# Designing a minibinder for a Chloroflexota octanoyltransferase

The target is an octanoyltransferase from Chloroflexota.

Target sequence: MDKKHQYIQAFFLGKIDYLSALSFQEKINHLVYSNEINHTILFLEHNNVLTYGSNEKISDEEIYKLDKKNEELSHVRTSRGGQVTLHNPGQLICYPIINIKSYFEGVLEYVRFLENTIIKSLSHYGIESHTVKNRRGIWVNGDQNENYMENKNPSGEKIAAIGLKVIKYITLHGFSLNVSNDLDMFKSFTPCGMPGLEVSSIKNILNKEINLHEVSQKICVSMSEILQIPIKLETEITKLGVKID

Starting binder: GLTKDEFALLDRGLKQAMDELDAEVIIKDEPYEGVPEDVDNDDSAELELPDGRRFLIYINSDGDVVLKEL

Folding the sequences together gives this model.
Amino acid sequence: MDKKHQYIQAFFLGKIDYLSALSFQEKINHLVYSNEINHTILFLEHNNVLTYGSNEKISDEEIYKLDKKNEELSHVRTSRGGQVTLHNPGQLICYPIINIKSYFEGVLEYVRFLENTIIKSLSHYGIESHTVKNRRGIWVNGDQNENYMENKNPSGEKIAAIGLKVIKYITLHGFSLNVSNDLDMFKSFTPCGMPGLEVSSIKNILNKEINLHEVSQKICVSMSEILQIPIKLETEITKLGVKID
Amino acid sequence: GLTKDEFALLDRGLKQAMDELDAEVIIKDEPYEGVPEDVDNDDSAELELPDGRRFLIYINSDGDVVLKEL
Repeated sequence: MDKKHQYIQAFFLGKIDYLSALSFQEKINHLVYSNEINHTILFLEHNNVLTYGSNEKISDEEIYKLDKKNEELSHVRTSRGGQVTLHNPGQLICYPIINIKSYFEGVLEYVRFLENTIIKSLSHYGIESHTVKNRRGIWVNGDQNENYMENKNPSGEKIAAIGLKVIKYITLHGFSLNVSNDLDMFKSFTPCGMPGLEVSSIKNILNKEINLHEVSQKICVSMSEILQIPIKLETEITKLGVKID
Repeated sequence: GLTKDEFALLDRGLKQAMDELDAEVIIKDEPYEGVPEDVDNDDSAELELPDGRRFLIYINSDGDVVLKEL
């Protein structure tokens, strides 16, 4: 007897290219919508990629030319709203694919849940973190009472970014958390040239190597504690019964 | 921030947009353009309709839900 599931399954996938991960998310989103699989959380990292959201004015032809000229950094148009986003190896990516109606009153409560999950997970490492009013993301080493609309130059360092979609109550995308990735790349590829934006990572704060799978486990624990729902992290995606293509 | 009643009202508007208009809700890392300075940008969202039209949804300082075409 197959009943609607009362738990969330999580998978650590390792390194996945951006478009393959996007296609996989969309497949899982459809299956979660139809109740064919449990609510699912994907943990992964991407190869070097700059993603261009729908608000970026650069043409698809220019993006294609940039992508063809650079073998070590992909350039990809995405339907996501927003500006240019960098992903690189060692940055942990978390894509929850869940029906928000099962856990939350609405989309904004879901965003708050992701923020709290990141903050709680970082606290397990002894890292104090916070939000900045009117500038999404999670920050360290700054004035937590800053308001981005009053000062476009926050005093802290950004350690996590949140960007997502909700389609028929099922989520796509989610957040990135800087764990062990190359932070200098963010300075080289910041398109608006924001001179005051500093980034940080767990490795940079603790001055030691941190395993992405271990961080994924901490996040699963944090989410499970907040939601009061069992979450087990698996490494074998075949247990989901859905192929990555 | 939003009051409890204002949050519930905004959430009902988002739900109605998804149910009745097939809208997608977009949350992005950057601030939304067009949110008045006296409104908390963090309590705002973007809606995309199937025809490609986009709207900003927020609660204004009078406690009313606002839909603003982008």

All structures and mutation effects here come from computation, not from experiment.

## 1. What does Lys15Asn do in the binder's first helix?

Lys15Asn is predicted to be beneficial. Like lysine, asparagine rests against target Tyr169 and hydrogen-bonds to it through the backbone, but it adds a bond to the backbone of target Glu105. Nearby, binder Asp11 and Leu14 now meet target Leu108, and Asp11 bonds to the backbone of target Glu109, suggesting a better-seated helix. This variant becomes the template.

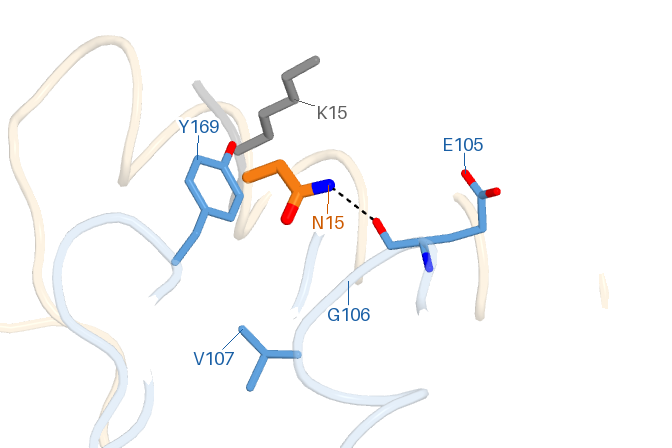
Lys15Asn, with the old side chain in gray, the new one in orange, and target Glu105, Gly106, Val107 and Tyr169 in blue. Each close-up shows one of several predicted models, with close polar atoms joined by dashes; some don't hold up in repeat predictions, and the text doesn't count them.

## 2. How does Leu14Asp fare next door?

Leu14Asp is predicted to be deleterious. Leucine packs against target Leu108, whereas aspartate only grazes it and Val107. A charge beside this hydrophobic patch probably costs more than is gained elsewhere, including a salt bridge from binder Asp40 to target Lys133. The template keeps Leu14.

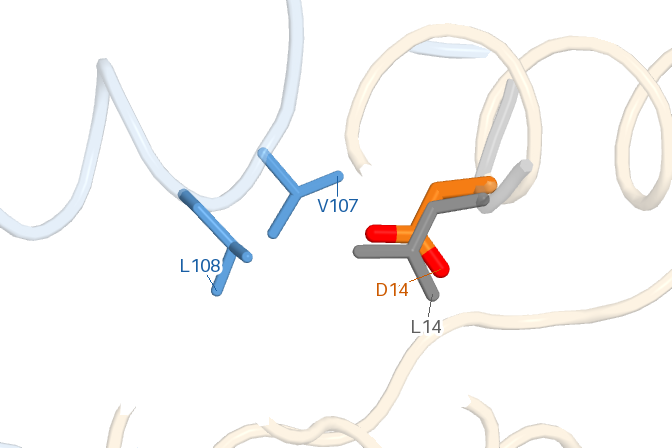
Leu14Asp beside target Val107 and Leu108.

## 3. What follows from Asp42Asn in a binder loop?

The prediction for Asp42Asn is beneficial. Aspartate hydrogen-bonds to the target backbone at Asn134, while asparagine does so at Val132, Arg135 and Arg136. An amide can donate hydrogen bonds as well as accept them, which may suit this loop's backbone. Although binder Tyr32 loses its bond to target Arg136, the variant becomes the template.

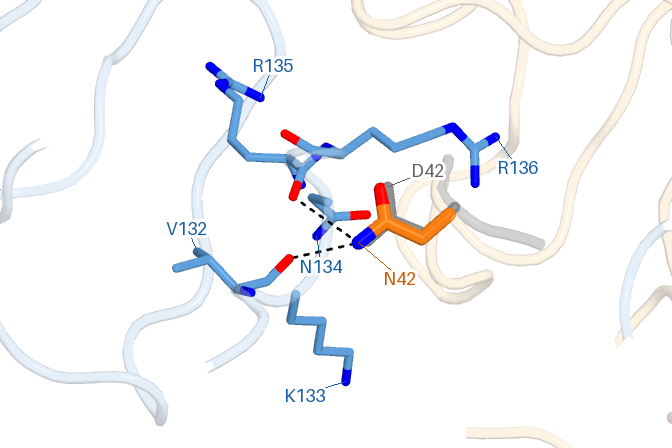
Asp42Asn against the target loop from Val132 to Arg136.

## 4. How does Asn15Arg compare?

Asn15Arg is predicted to be neutral. Arginine preserves the hydrogen bonds to target Glu105 and Tyr169 and adds a salt bridge with Glu105. The cost of ordering a long, flexible side chain may cancel that gain. Asn15 stays.

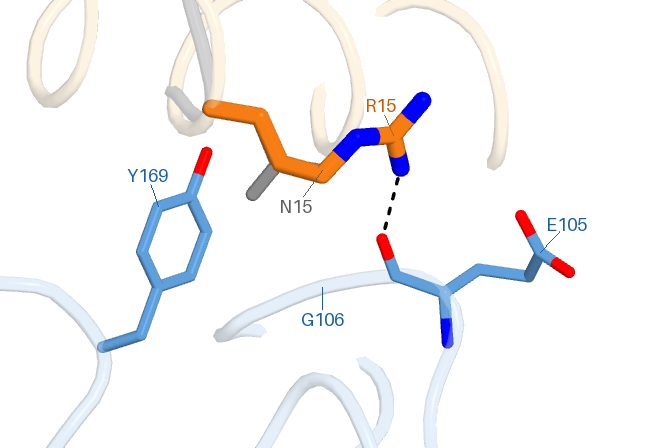
Asn15Arg near target Glu105, Gly106 and Tyr169.

## 5. What happens with Asp29Ser?

The predicted effect of Asp29Ser is neutral. This loop aspartate forms a salt bridge with target Lys158, touches Ala161 and bonds to the Ile162 backbone. Serine replaces all that with a hydrogen bond to Lys158, so a polar link to the lysine may be enough. The template is unchanged.

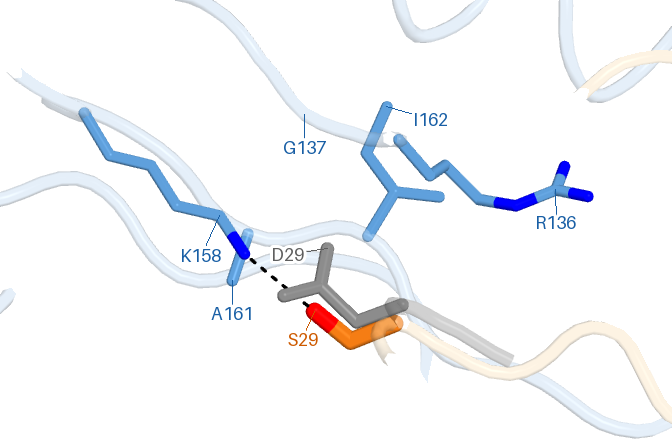
Asp29Ser with target Lys158, Ala161 and Ile162.

## 6. And Asp29Glu at the same position?

Asp29Glu is also predicted to be neutral. The longer acid retains the contacts with target Lys158 and Ala161 but, like serine, gives up the bonds to Ile162. Those bonds appear dispensable, while every residue tried here still reaches the lysine. Asp29 remains.

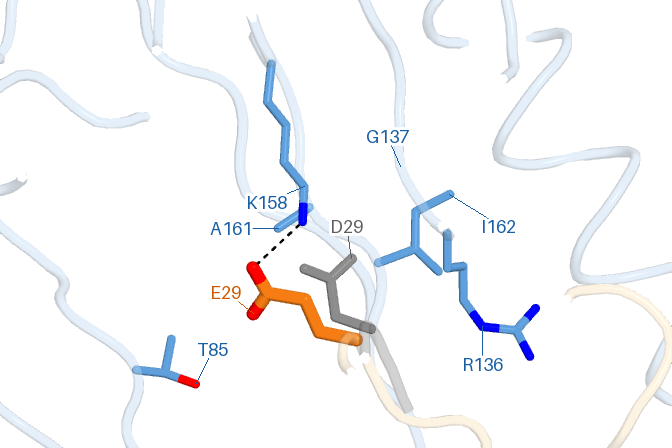
Asp29Glu with target Lys158, Ala161 and Ile162.

## 7. What does Asn41Met change?

Asn41Met is predicted to make little difference and is not kept. Methionine preserves this loop position's backbone bond to target Asn134 and extends its packing to Arg135 and Arg136. Meanwhile, binder Asn42 stops packing against target Asn134, possibly offsetting the extra contact.

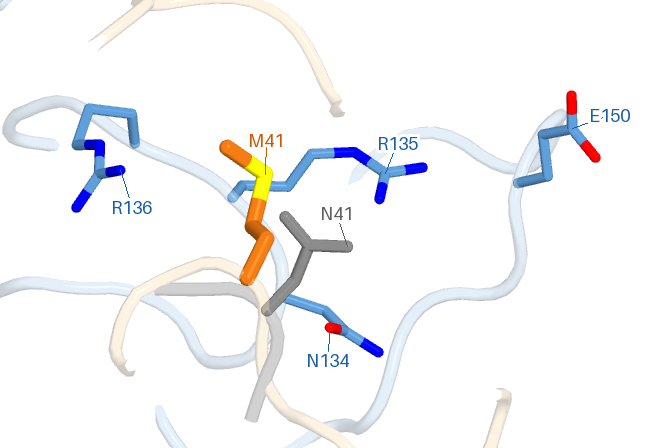
Asn41Met beside target Asn134, Arg135 and Arg136.

## 8. How does the helix respond to Met18Val?

Met18Val comes out neutral in the prediction. Methionine touches target Val166 and Tyr169, while the shorter valine reaches only Tyr169. A new salt bridge between binder Asp22 and target Lys168 may compensate. The template retains Met18.

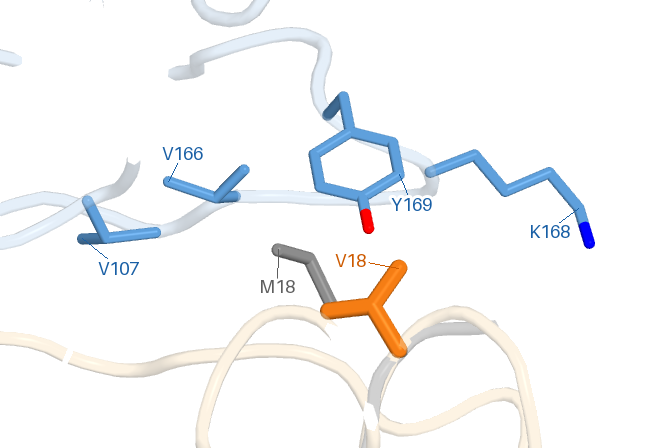
Met18Val near target Val166, Lys168 and Tyr169.

## 9. What about Glu24Val in the binder's first strand?

Glu24Val is predicted to be neutral. Glutamate pairs with the charge of target Lys165 and lies against Ile167. Valine loses the salt bridge but packs against both residues, so nonpolar contact seems a fair exchange. Glu24 stays.

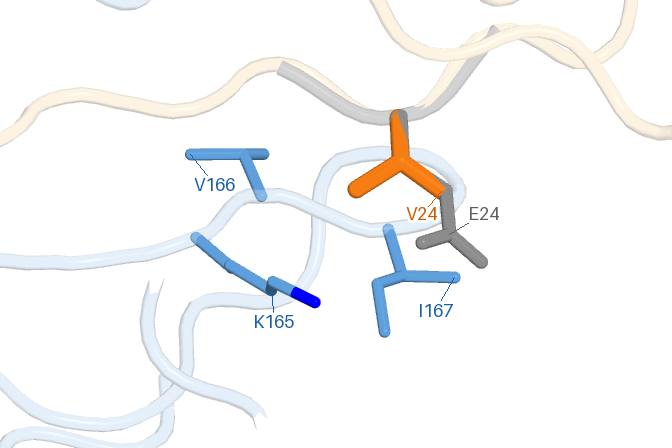
Glu24Val opposite target Lys165, Val166 and Ile167.

## 10. What is the effect of Asp40Ile?

A deleterious effect is predicted for Asp40Ile. This loop aspartate touches target Lys133 and hydrogen-bonds to the Asn134 backbone, whereas isoleucine merely leans on Asn134. Binder Lys28 and Asn42 also each lose a hydrogen bond to target Arg136. The branched, nonpolar side chain probably disturbs a wider polar network, and the template keeps Asp40.

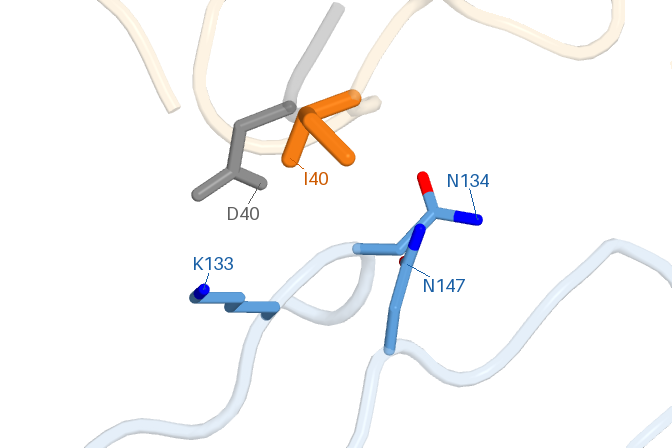
Asp40Ile with target Lys133, Asn134 and Asn147.

## 11. Where does Glu30His leave the design?

Glu30His is predicted to be neutral and is not adopted. Both side chains at this loop position sit against target Gly82 and bond to the Gln83 backbone, though histidine trades packing with Cys192 for packing with Gln83. The shared hydrogen bond may matter more than charge.

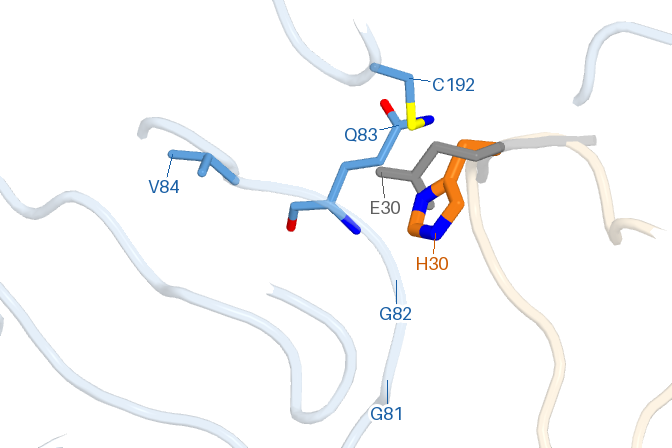
Glu30His near target Gly82, Gln83 and Cys192.

## 12. How does the strand take Ile26Asn?

No appreciable change is predicted for Ile26Asn. Isoleucine only brushes target Gly81, Leu164 and Lys165. Asparagine packs against Gly81 and bonds to Lys165, which also gains a salt bridge from binder Glu48. Binder Lys28 loses its contact with target Gly81, but the contacts do not clearly explain the tie. Ile26 remains.

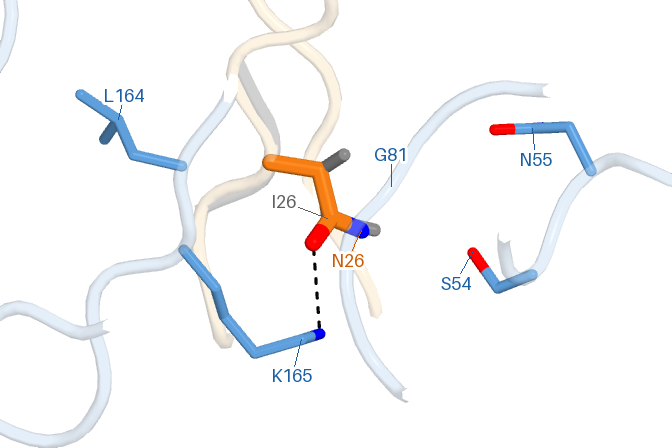
Ile26Asn with target Gly81, Leu164 and Lys165.

## 13. What comes of Tyr32Phe?

Tyr32Phe is predicted to be neutral. Either ring at this loop position scarcely reaches target Arg136. Tyrosine's hydrogen bond to it already disappeared with Asp42Asn, so removing the hydroxyl presumably costs little. The template keeps Tyr32.

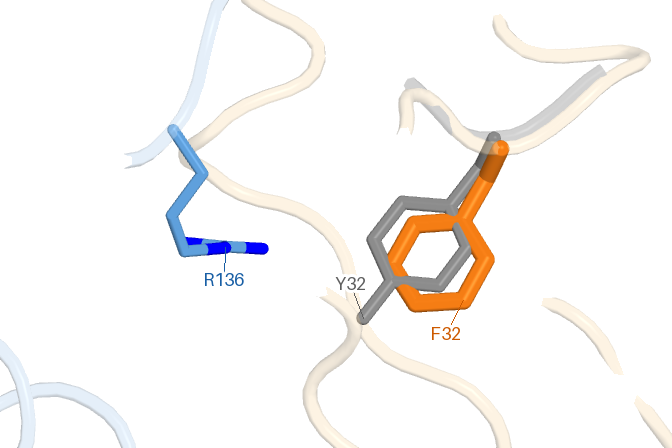
Tyr32Phe near target Arg136.

## 14. What does the charge reversal Lys28Asp do?

The prediction for Lys28Asp is neutral, and Lys28 stays. Aspartate maintains the packing with target Gly81 and the bond from the binder's backbone to target Arg136, and adds a bond to the target backbone at Gly82. Neither residue forms a salt bridge with the target, which may be why this loop position accepts both charges.

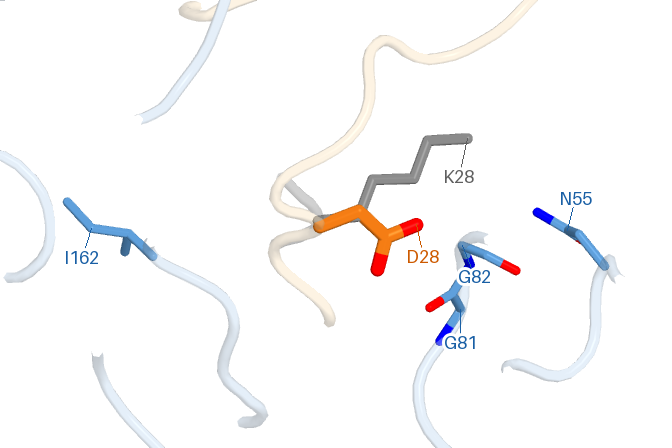
Lys28Asp with target Asn55, Gly81, Gly82 and Ile162.

## 15. How does Ile26Val fare in the strand?

Ile26Val is predicted to be neutral and is not carried forward. Valine settles against target Gly81, which isoleucine only skims, and binder Glu48 again pairs with target Lys165. With isoleucine, asparagine and valine performing alike, this side chain seems to contribute little.

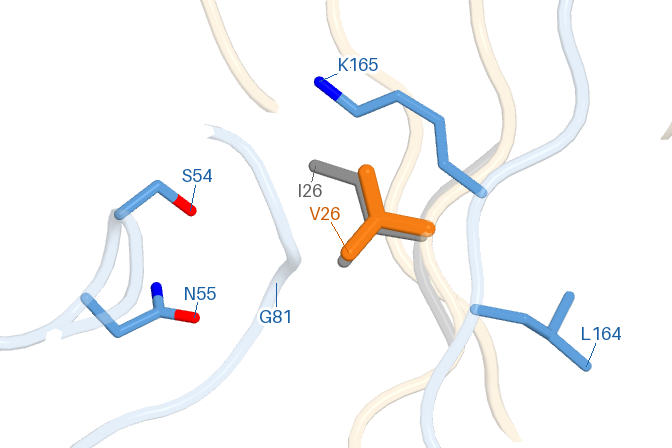
Ile26Val with target Gly81, Leu164 and Lys165.

## What does this target want from a binder?

The best design is Lys15Asn/Asp42Asn, which is predicted to be far better than the start and has a confidently modelled interface.

Final binder: GLTKDEFALLDRGLNQAMDELDAEVIIKDEPYEGVPEDVDNNDSAELELPDGRRFLIYINSDGDVVLKEL

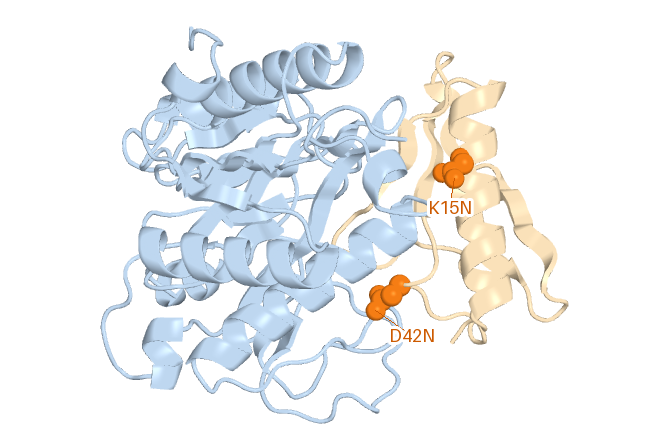
The final complex, with the target in pale blue, the binder in pale orange, and the side chains of binder Asn15 and Asn42 as orange spheres.

Along the binder's helix, the predictions favor hydrophobic Phe7, Leu10 and Leu14 around target Leu108. Position 15 does best with asparagine or arginine, both of which bond to the backbone of target Glu105. Methionine or valine at position 18 covers target Tyr169.

In the strand, binder Val25 and Ile27 pair backbone to backbone with target Val166 and Leu164 and pack against target Val107, although no variant tests them. Binder positions 24, 26, 28, 29, 30, 32 and 41 tolerate the mutations tried, and extra contacts there bring no predicted gain.

Against the target loop from Val132 to Arg136, the predictions favor short polar side chains that hydrogen-bond to its backbone: aspartate at binder position 40 and asparagine at 42. They argue against a branched hydrophobic residue at position 40, and against an acid at position 14, where the binder faces the target's hydrophobic patch.